The binder covers a largely hydrophobic surface of a thioesterase domain-containing protein from Pezizomycotina. Helices from near both ends of the target chain form this surface, which is bordered by a loop and the C-terminal tail.

Target sequence: MSPKMVDEAGEILRILGRDWRELVAGSEGYLTDEKRAGLHRHNIVWGEQDSMGHVNNVMYVRFAESARCNWILNYSQHLDPTHQRQWRELLTSRGIGLILKSITVDFKFPMTWPDRISVYHKLRSRPDEATESLVLDVLIISELRQRPAARCLEESVVYDYRTAKKSTLEPFMLHQLRNTFDLQEAAKKESHAKVQHIEQRVRHLETQTWDRPDAKEDFGSAQVP

The starting design is an 84-residue minibinder with three helices: MSRLLKIIREIFPEYEEGMSEEEKEILKKLKRRYEKGELDEEEYEEAEDIFVFVVMIQHHLRALFGEPGFFFNFRFFYSFFGRR

All structures and binding changes are computed rather than measured, reflecting how a predictive model rates each variant's interface. Each variant is built on and compared with the baseline, the best design up to that point. Residues belong to the binder unless attributed to the target.

## Variant 1: F70S+F72G

Two loop phenylalanines, neither in steady contact with the target, become small residues. With F70S+F72G, predicted binding comes out much weaker than for the baseline. The variant cannot be placed reliably on the target, a loss the contacts do not explain.

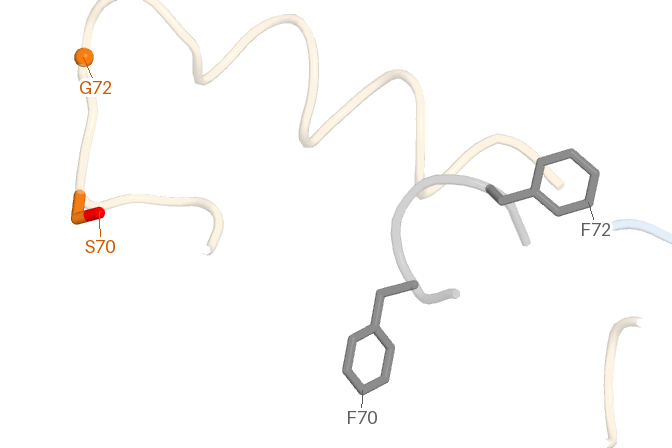
F70S+F72G on the earlier pose, with old side chains gray, new ones orange and no target residue (otherwise blue) near enough to draw. In every panel, a dashed line is a polar contact in that particular model; the text goes by what most predictions agree on, which may be fewer bonds.

## Variant 2: E14N+L64M+G66R

E14 rests on target L144, while L64 and G66 in helix 3 have no lasting partners. E14N+L64M+G66R is of interest because it greatly impairs predicted binding. No reliable binding position emerges, so the cause remains open.

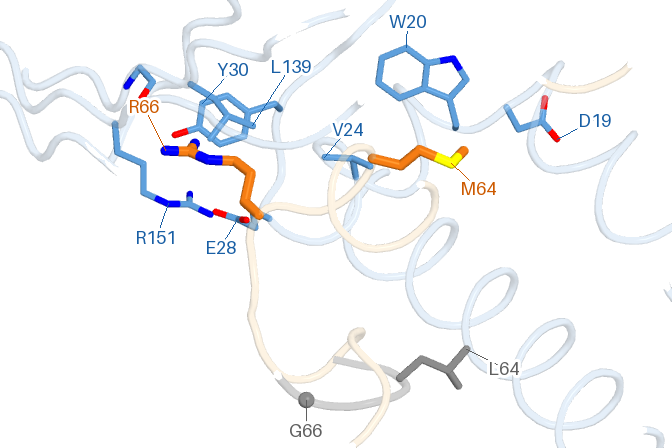
L64M+G66R on the earlier pose, near target W20, V24, E28 and R151.

## Variant 3: F53Y+R62D

In helix 3, F53 sits among target A9, I12, L13, V202, L205 and W210, and R62 forms a salt bridge with target E28. Against the baseline, F53Y+R62D is predicted to bind far worse. Y53 loses target I12 and V202, and D62 only grazes target R147. A hydroxyl in a hydrophobic pocket, the lost salt bridge or both may be responsible.

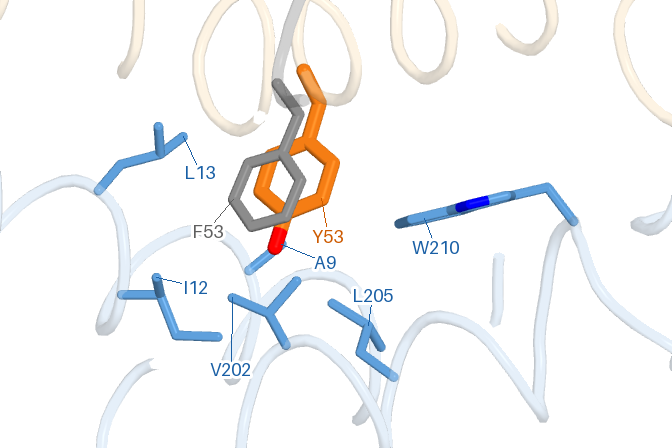
F53Y among target A9, I12, L13, V202, L205 and W210.

## Variant 4: E14N+H60F+F72G

H60 in helix 3 lies against target L16 and W20 and hydrogen-bonds to target Q146. E14 touches target L144, and F72 has no steady partner. Making E14N+H60F+F72G is expected to improve binding, and all three edits enter the baseline. The binder shifts, N14 loosens its contact, and F60 meets target L16, L23 and V24. A nonpolar ring plausibly suits this patch better than histidine, although its effect is not isolated.

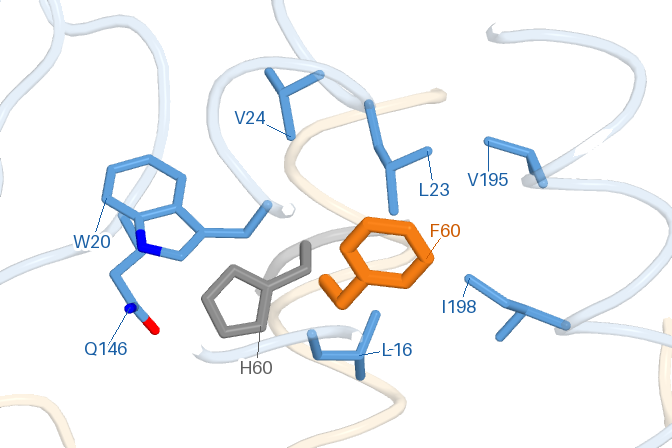
H60F beside target L16, W20, L23, V24 and Q146.

## Variant 5: F65R+G66R

At the end of helix 3, F65 brushes target E199 and G66 makes no steady contact. Predicted affinity for F65R+G66R is improved, and both edits are carried forward. R66 lies on target V195 and forms a salt bridge with target E199, while F71 reaches target V202. These gains may together outweigh placing R65 near the like charges of target K108 and R151.

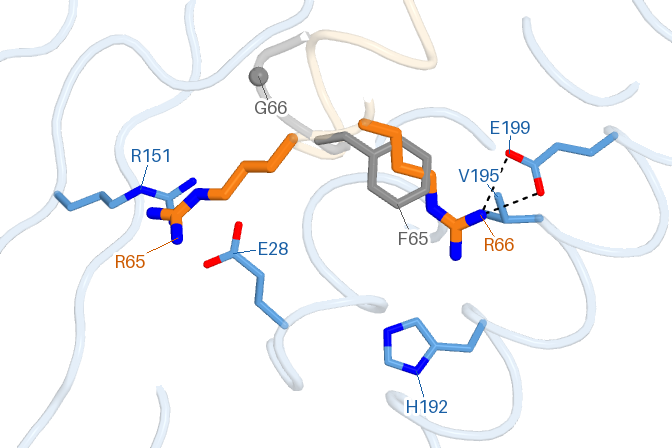
F65R+G66R near target E28, R151, V195 and E199.

## Variant 6: I8V+R66Q+S79V

I8 in helix 1 touches target L13, R66 pairs with target E199, and loop residue S79 hydrogen-bonds to the backbone of target D218. With I8V+R66Q+S79V, modelled binding comes out about equal to the baseline, which stays. All three contacts fade, but L4, I11 and F60 gain others as the binder shifts. The R66 salt bridge therefore seems dispensable.

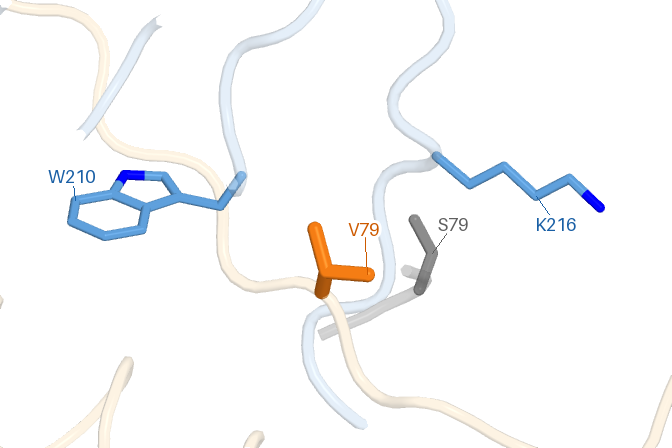
S79V near target W210 and K216, with the old binder laid onto the new pose.

## Variant 7: I50V+F60L+R75W

I50 in helix 3 touches target M1 and W210, F60 touches target L16, and loop residue R75 has no steady partner. I50V+F60L+R75W merits attention because it severely impairs predicted binding. V50 loses target W210, F53 loses target I12 and V202, and W75 finds no partner. L60 contacts target L16, W20 and Q146, but the two smaller side chains may fill the interface less well.

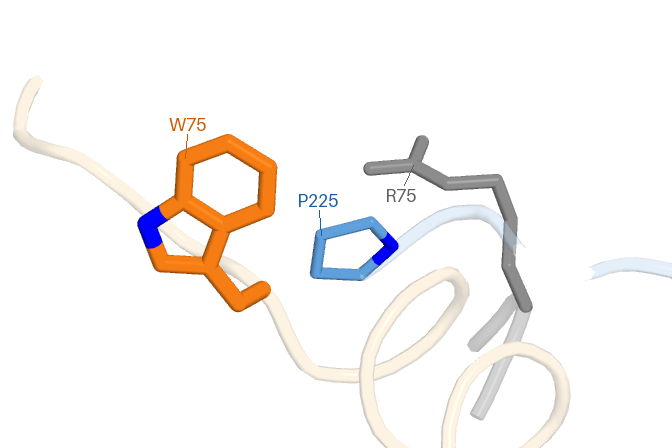
R75W near target P225, with the old binder laid onto the new pose.

## Variant 8: I11E+F74L+R83K

I11 in helix 1 lies on target L13 and R14, F74 has no lasting contact, and R83 grazes target D218. Against the baseline, I11E+F74L+R83K is predicted to be equivalent and is not kept. E11 retains only target R14, whose positive charge may accommodate an acid, while L74 and K83 stay unengaged.

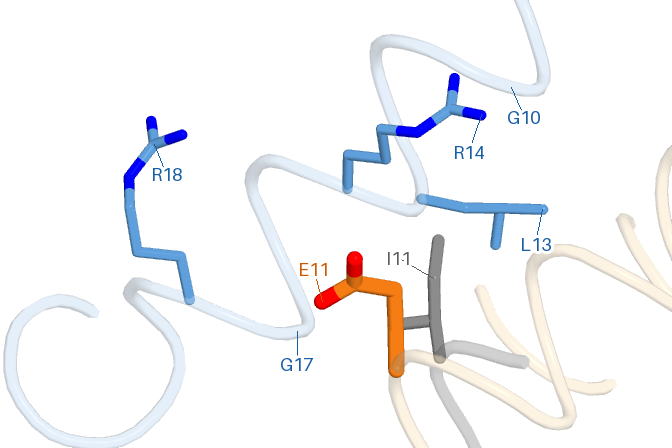
I11E beside target L13, R14 and R18.

## Variant 9: F70R+F76Y+Y78R

In the binder's tail, F70 skims target R203 and E206, Y78 skims target D218, and F76 has no steady partner. Making F70R+F76Y+Y78R is expected to leave binding about the same, so the baseline stands. Y76 gains target W210 and the arginines touch little, suggesting that the rings at 70 and 78 add little directly.

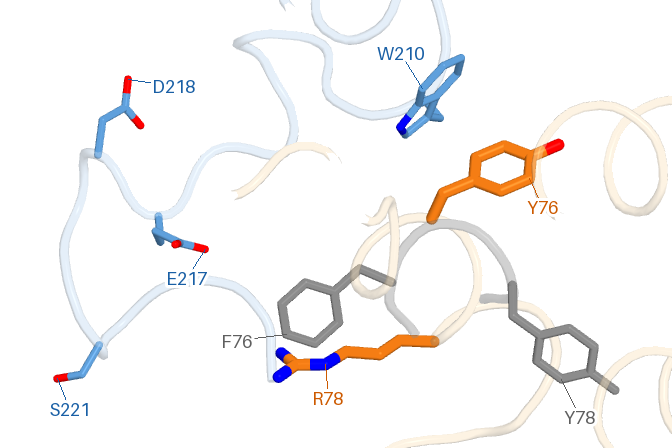
F76Y+Y78R near target W210, E217 and D218.

## Variant 10: V54F+F70S

V54 in helix 3 rests on target W210, and F70 lightly touches target R203 and E206. Predicted affinity for V54F+F70S is compromised. S70 has no steady contact, whereas F54 reaches target M1, V202, L205, E206 and W210. The binder shifts and helix 1 contacts rearrange, so the larger ring may be crowding the interface, though F70S could also contribute.

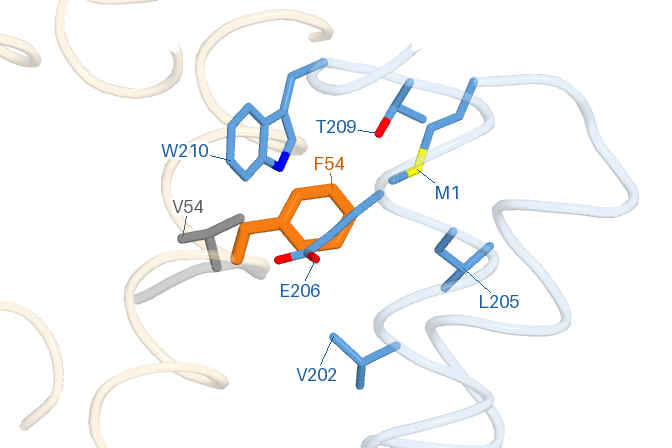
V54F among target M1, V202, L205, E206 and W210.

## Variant 11: F77H+S79Y

F77 grazes target W210, and S79 lies against target E217 and D218. With F77H+S79Y, computed binding comes out level with the baseline, and neither edit is kept. H77 disengages and Y79 settles on target W210, perhaps trading the serine's hydrogen bond for comparable packing.

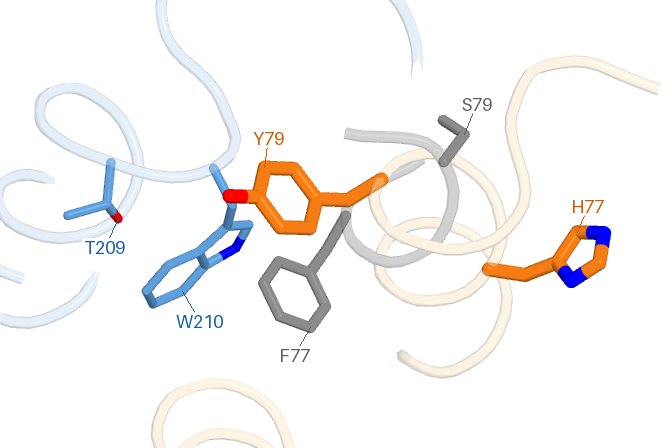
F77H+S79Y near target T209 and W210, with the old binder laid onto the new pose.

## Variant 12: I11V+G18L+L64M

I11 touches target L13 and R14, loop residue G18 has no steady partner, and L64 touches target V24 and V195. I11V+G18L+L64M is of interest because it improves predicted binding, and it becomes the baseline. V11 keeps target R14, L18 reaches target R145 and Q146, and M64 adds target L23. E17 now meets target L144, and H59 hydrogen-bonds to the backbone of target R145 and Q146. A fuller grip on this target loop is a likely reason.

The baseline now holds all three edits of variant 2, so their effect evidently depends on the surrounding sequence.

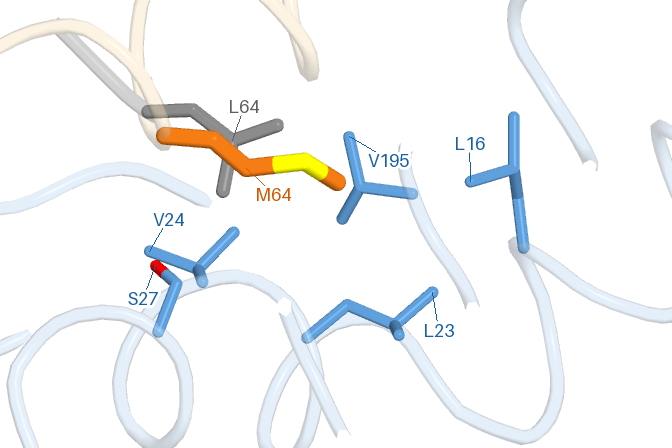
L64M among target L23, V24 and V195.

## Variant 13: F12V+G69L+N73W

F12, just after helix 1, spans target L13, L16, G17 and Q146, while G69 and N73 lack steady partners. Against the baseline, F12V+G69L+N73W is predicted to bind worse. V12 only brushes target Q146, L69 stays unengaged, and W73 makes a backbone hydrogen bond with target E206. Valine is probably too short to bridge the target's helix and loop.

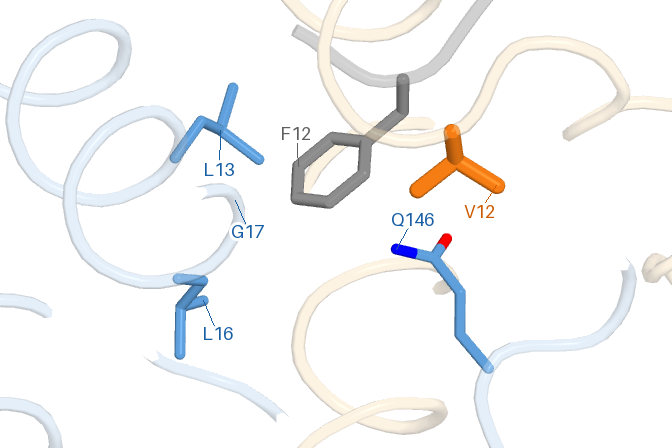
F12V beside target L13, L16, G17 and Q146.

## Variant 14: E17P+M64N

Loop residue E17 touches target L144 and forms a salt bridge with target R145, while M64 sits among target L23, V24 and V195. Making E17P+M64N is expected to compromise binding severely. P17 loses both contacts, and N64 keeps target V24 but otherwise turns to target R147 and the backbone of target Q146. Its new hydrogen bond apparently cannot repay the lost charge pair and nonpolar packing.

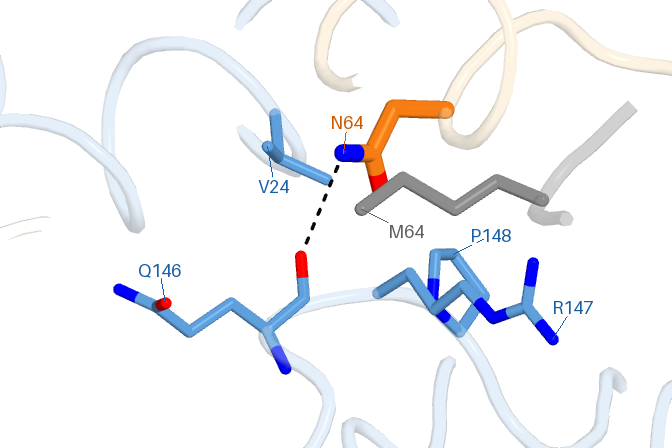
M64N near target V24, Q146 and R147, with the old binder laid onto the new pose.

## Variant 15: L18F+D49N+N73W

L18 lies on target R145 and Q146, whereas D49 and N73 make no lasting contact. Predicted affinity for L18F+D49N+N73W is reduced. The binder shifts, but F18 keeps the same partners and the other two gain none, so the contacts offer no clear explanation.

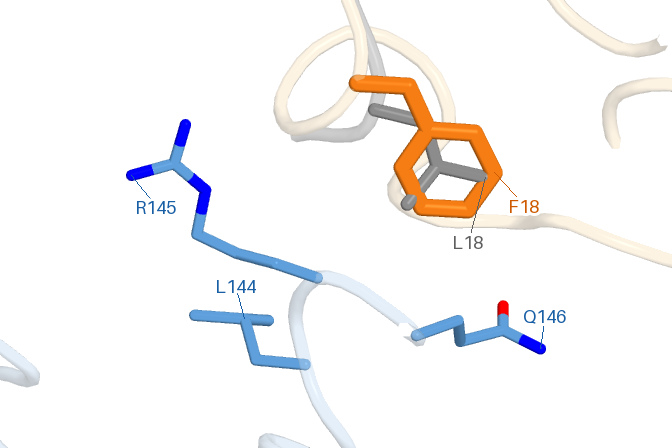
L18F beside target L144, R145 and Q146.

## Variant 16: D49N+M56I

In helix 3, D49 has no steady partner and M56 grazes target L13. With D49N+M56I, predicted binding comes out about equal to the baseline, which is retained. I56 sits more firmly on target L13 while F60 loses target L16, changes that may cancel. N49 remains unengaged.

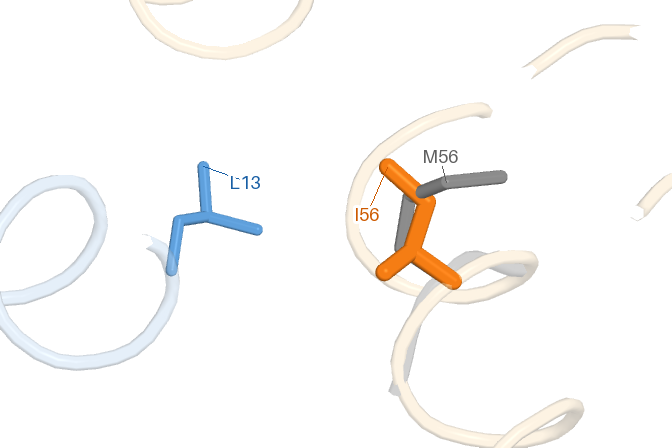
M56I beside target L13.

## Variant 17: F60L+F76Y

F60 contacts target L16, W20 and Q146, and F76 has no lasting contact. F60L+F76Y merits attention because it greatly impairs modelled binding. Y76 finds no partner, L60 loses target Q146, and E17, L18 and H59 each lose a contact with the target loop. Since F76Y is tolerated in variant 9 and both F60L variants fare far worse, removing the ring at 60 is the likelier cause.

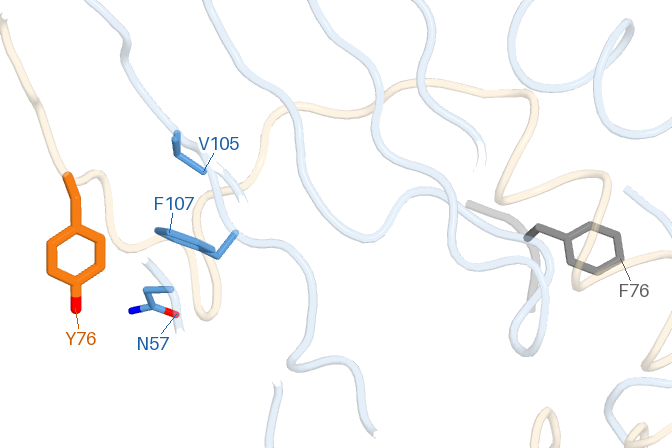
F76Y near target N57, V105 and F107, with the old binder laid onto the new pose.

## Variant 18: R3V+I7D+F77M

I7 in helix 1 covers target G10, while R3 and F77 have no steady partners. Against the baseline, R3V+I7D+F77M is predicted to bind far worse. V3 and M77 stay unengaged, D7 only skims target L13, and F12 loses target L16 and G17. A charge on this nonpolar face probably unseats helix 1.

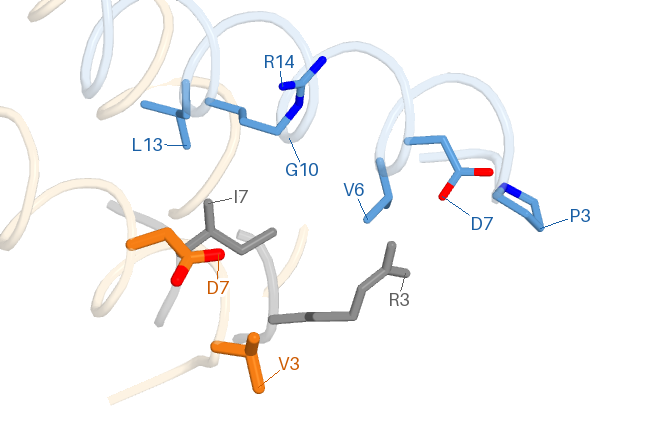
R3V+I7D near target V6, D7, G10 and L13.

## What the target favors

The best design overall is variant 12, predicted to bind far better than the start. It carries I11V+E14N+G18L+H60F+L64M+F65R+G66R+F72G.

Final sequence: MSRLLKIIREVFPNYEELMSEEEKEILKKLKRRYEKGELDEEEYEEAEDIFVFVVMIQHFLRAMRREPGFFGNFRFFYSFFGRR

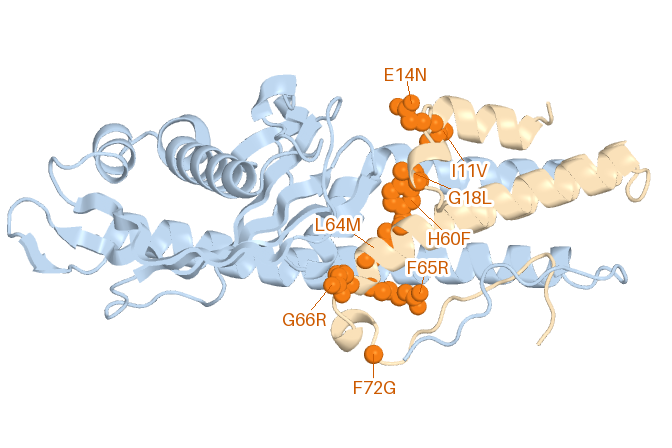
The final complex, with the target pale blue, the binder pale orange and side chains that differ from the start as orange spheres.

Because the edits always come in groups, preferences at single positions are inferences. The predictions favor a hydrophobic core on helix 3: phenylalanine at 53 among target A9, L13, V202 and L205, phenylalanine at 60 against target L16, W20 and Q146, and a nonpolar side chain such as methionine at 64 beside target L23, V24 and V195. They also favor a nonpolar residue at 7 over target G10 and a large ring at 12. Along the target loop from L144 to R147, they favor glutamate at 17, leucine at 18 and hydrogen bonds from H59.

Position 11 and much of the binder's tail tolerate varied side chains, although both variants with serine at 70 fare worse. The predictions disfavor designs that add polarity at 7, 53 or 64, replace the rings at 12 or 60 with smaller aliphatic groups, put proline at 17, or add bulk at 54.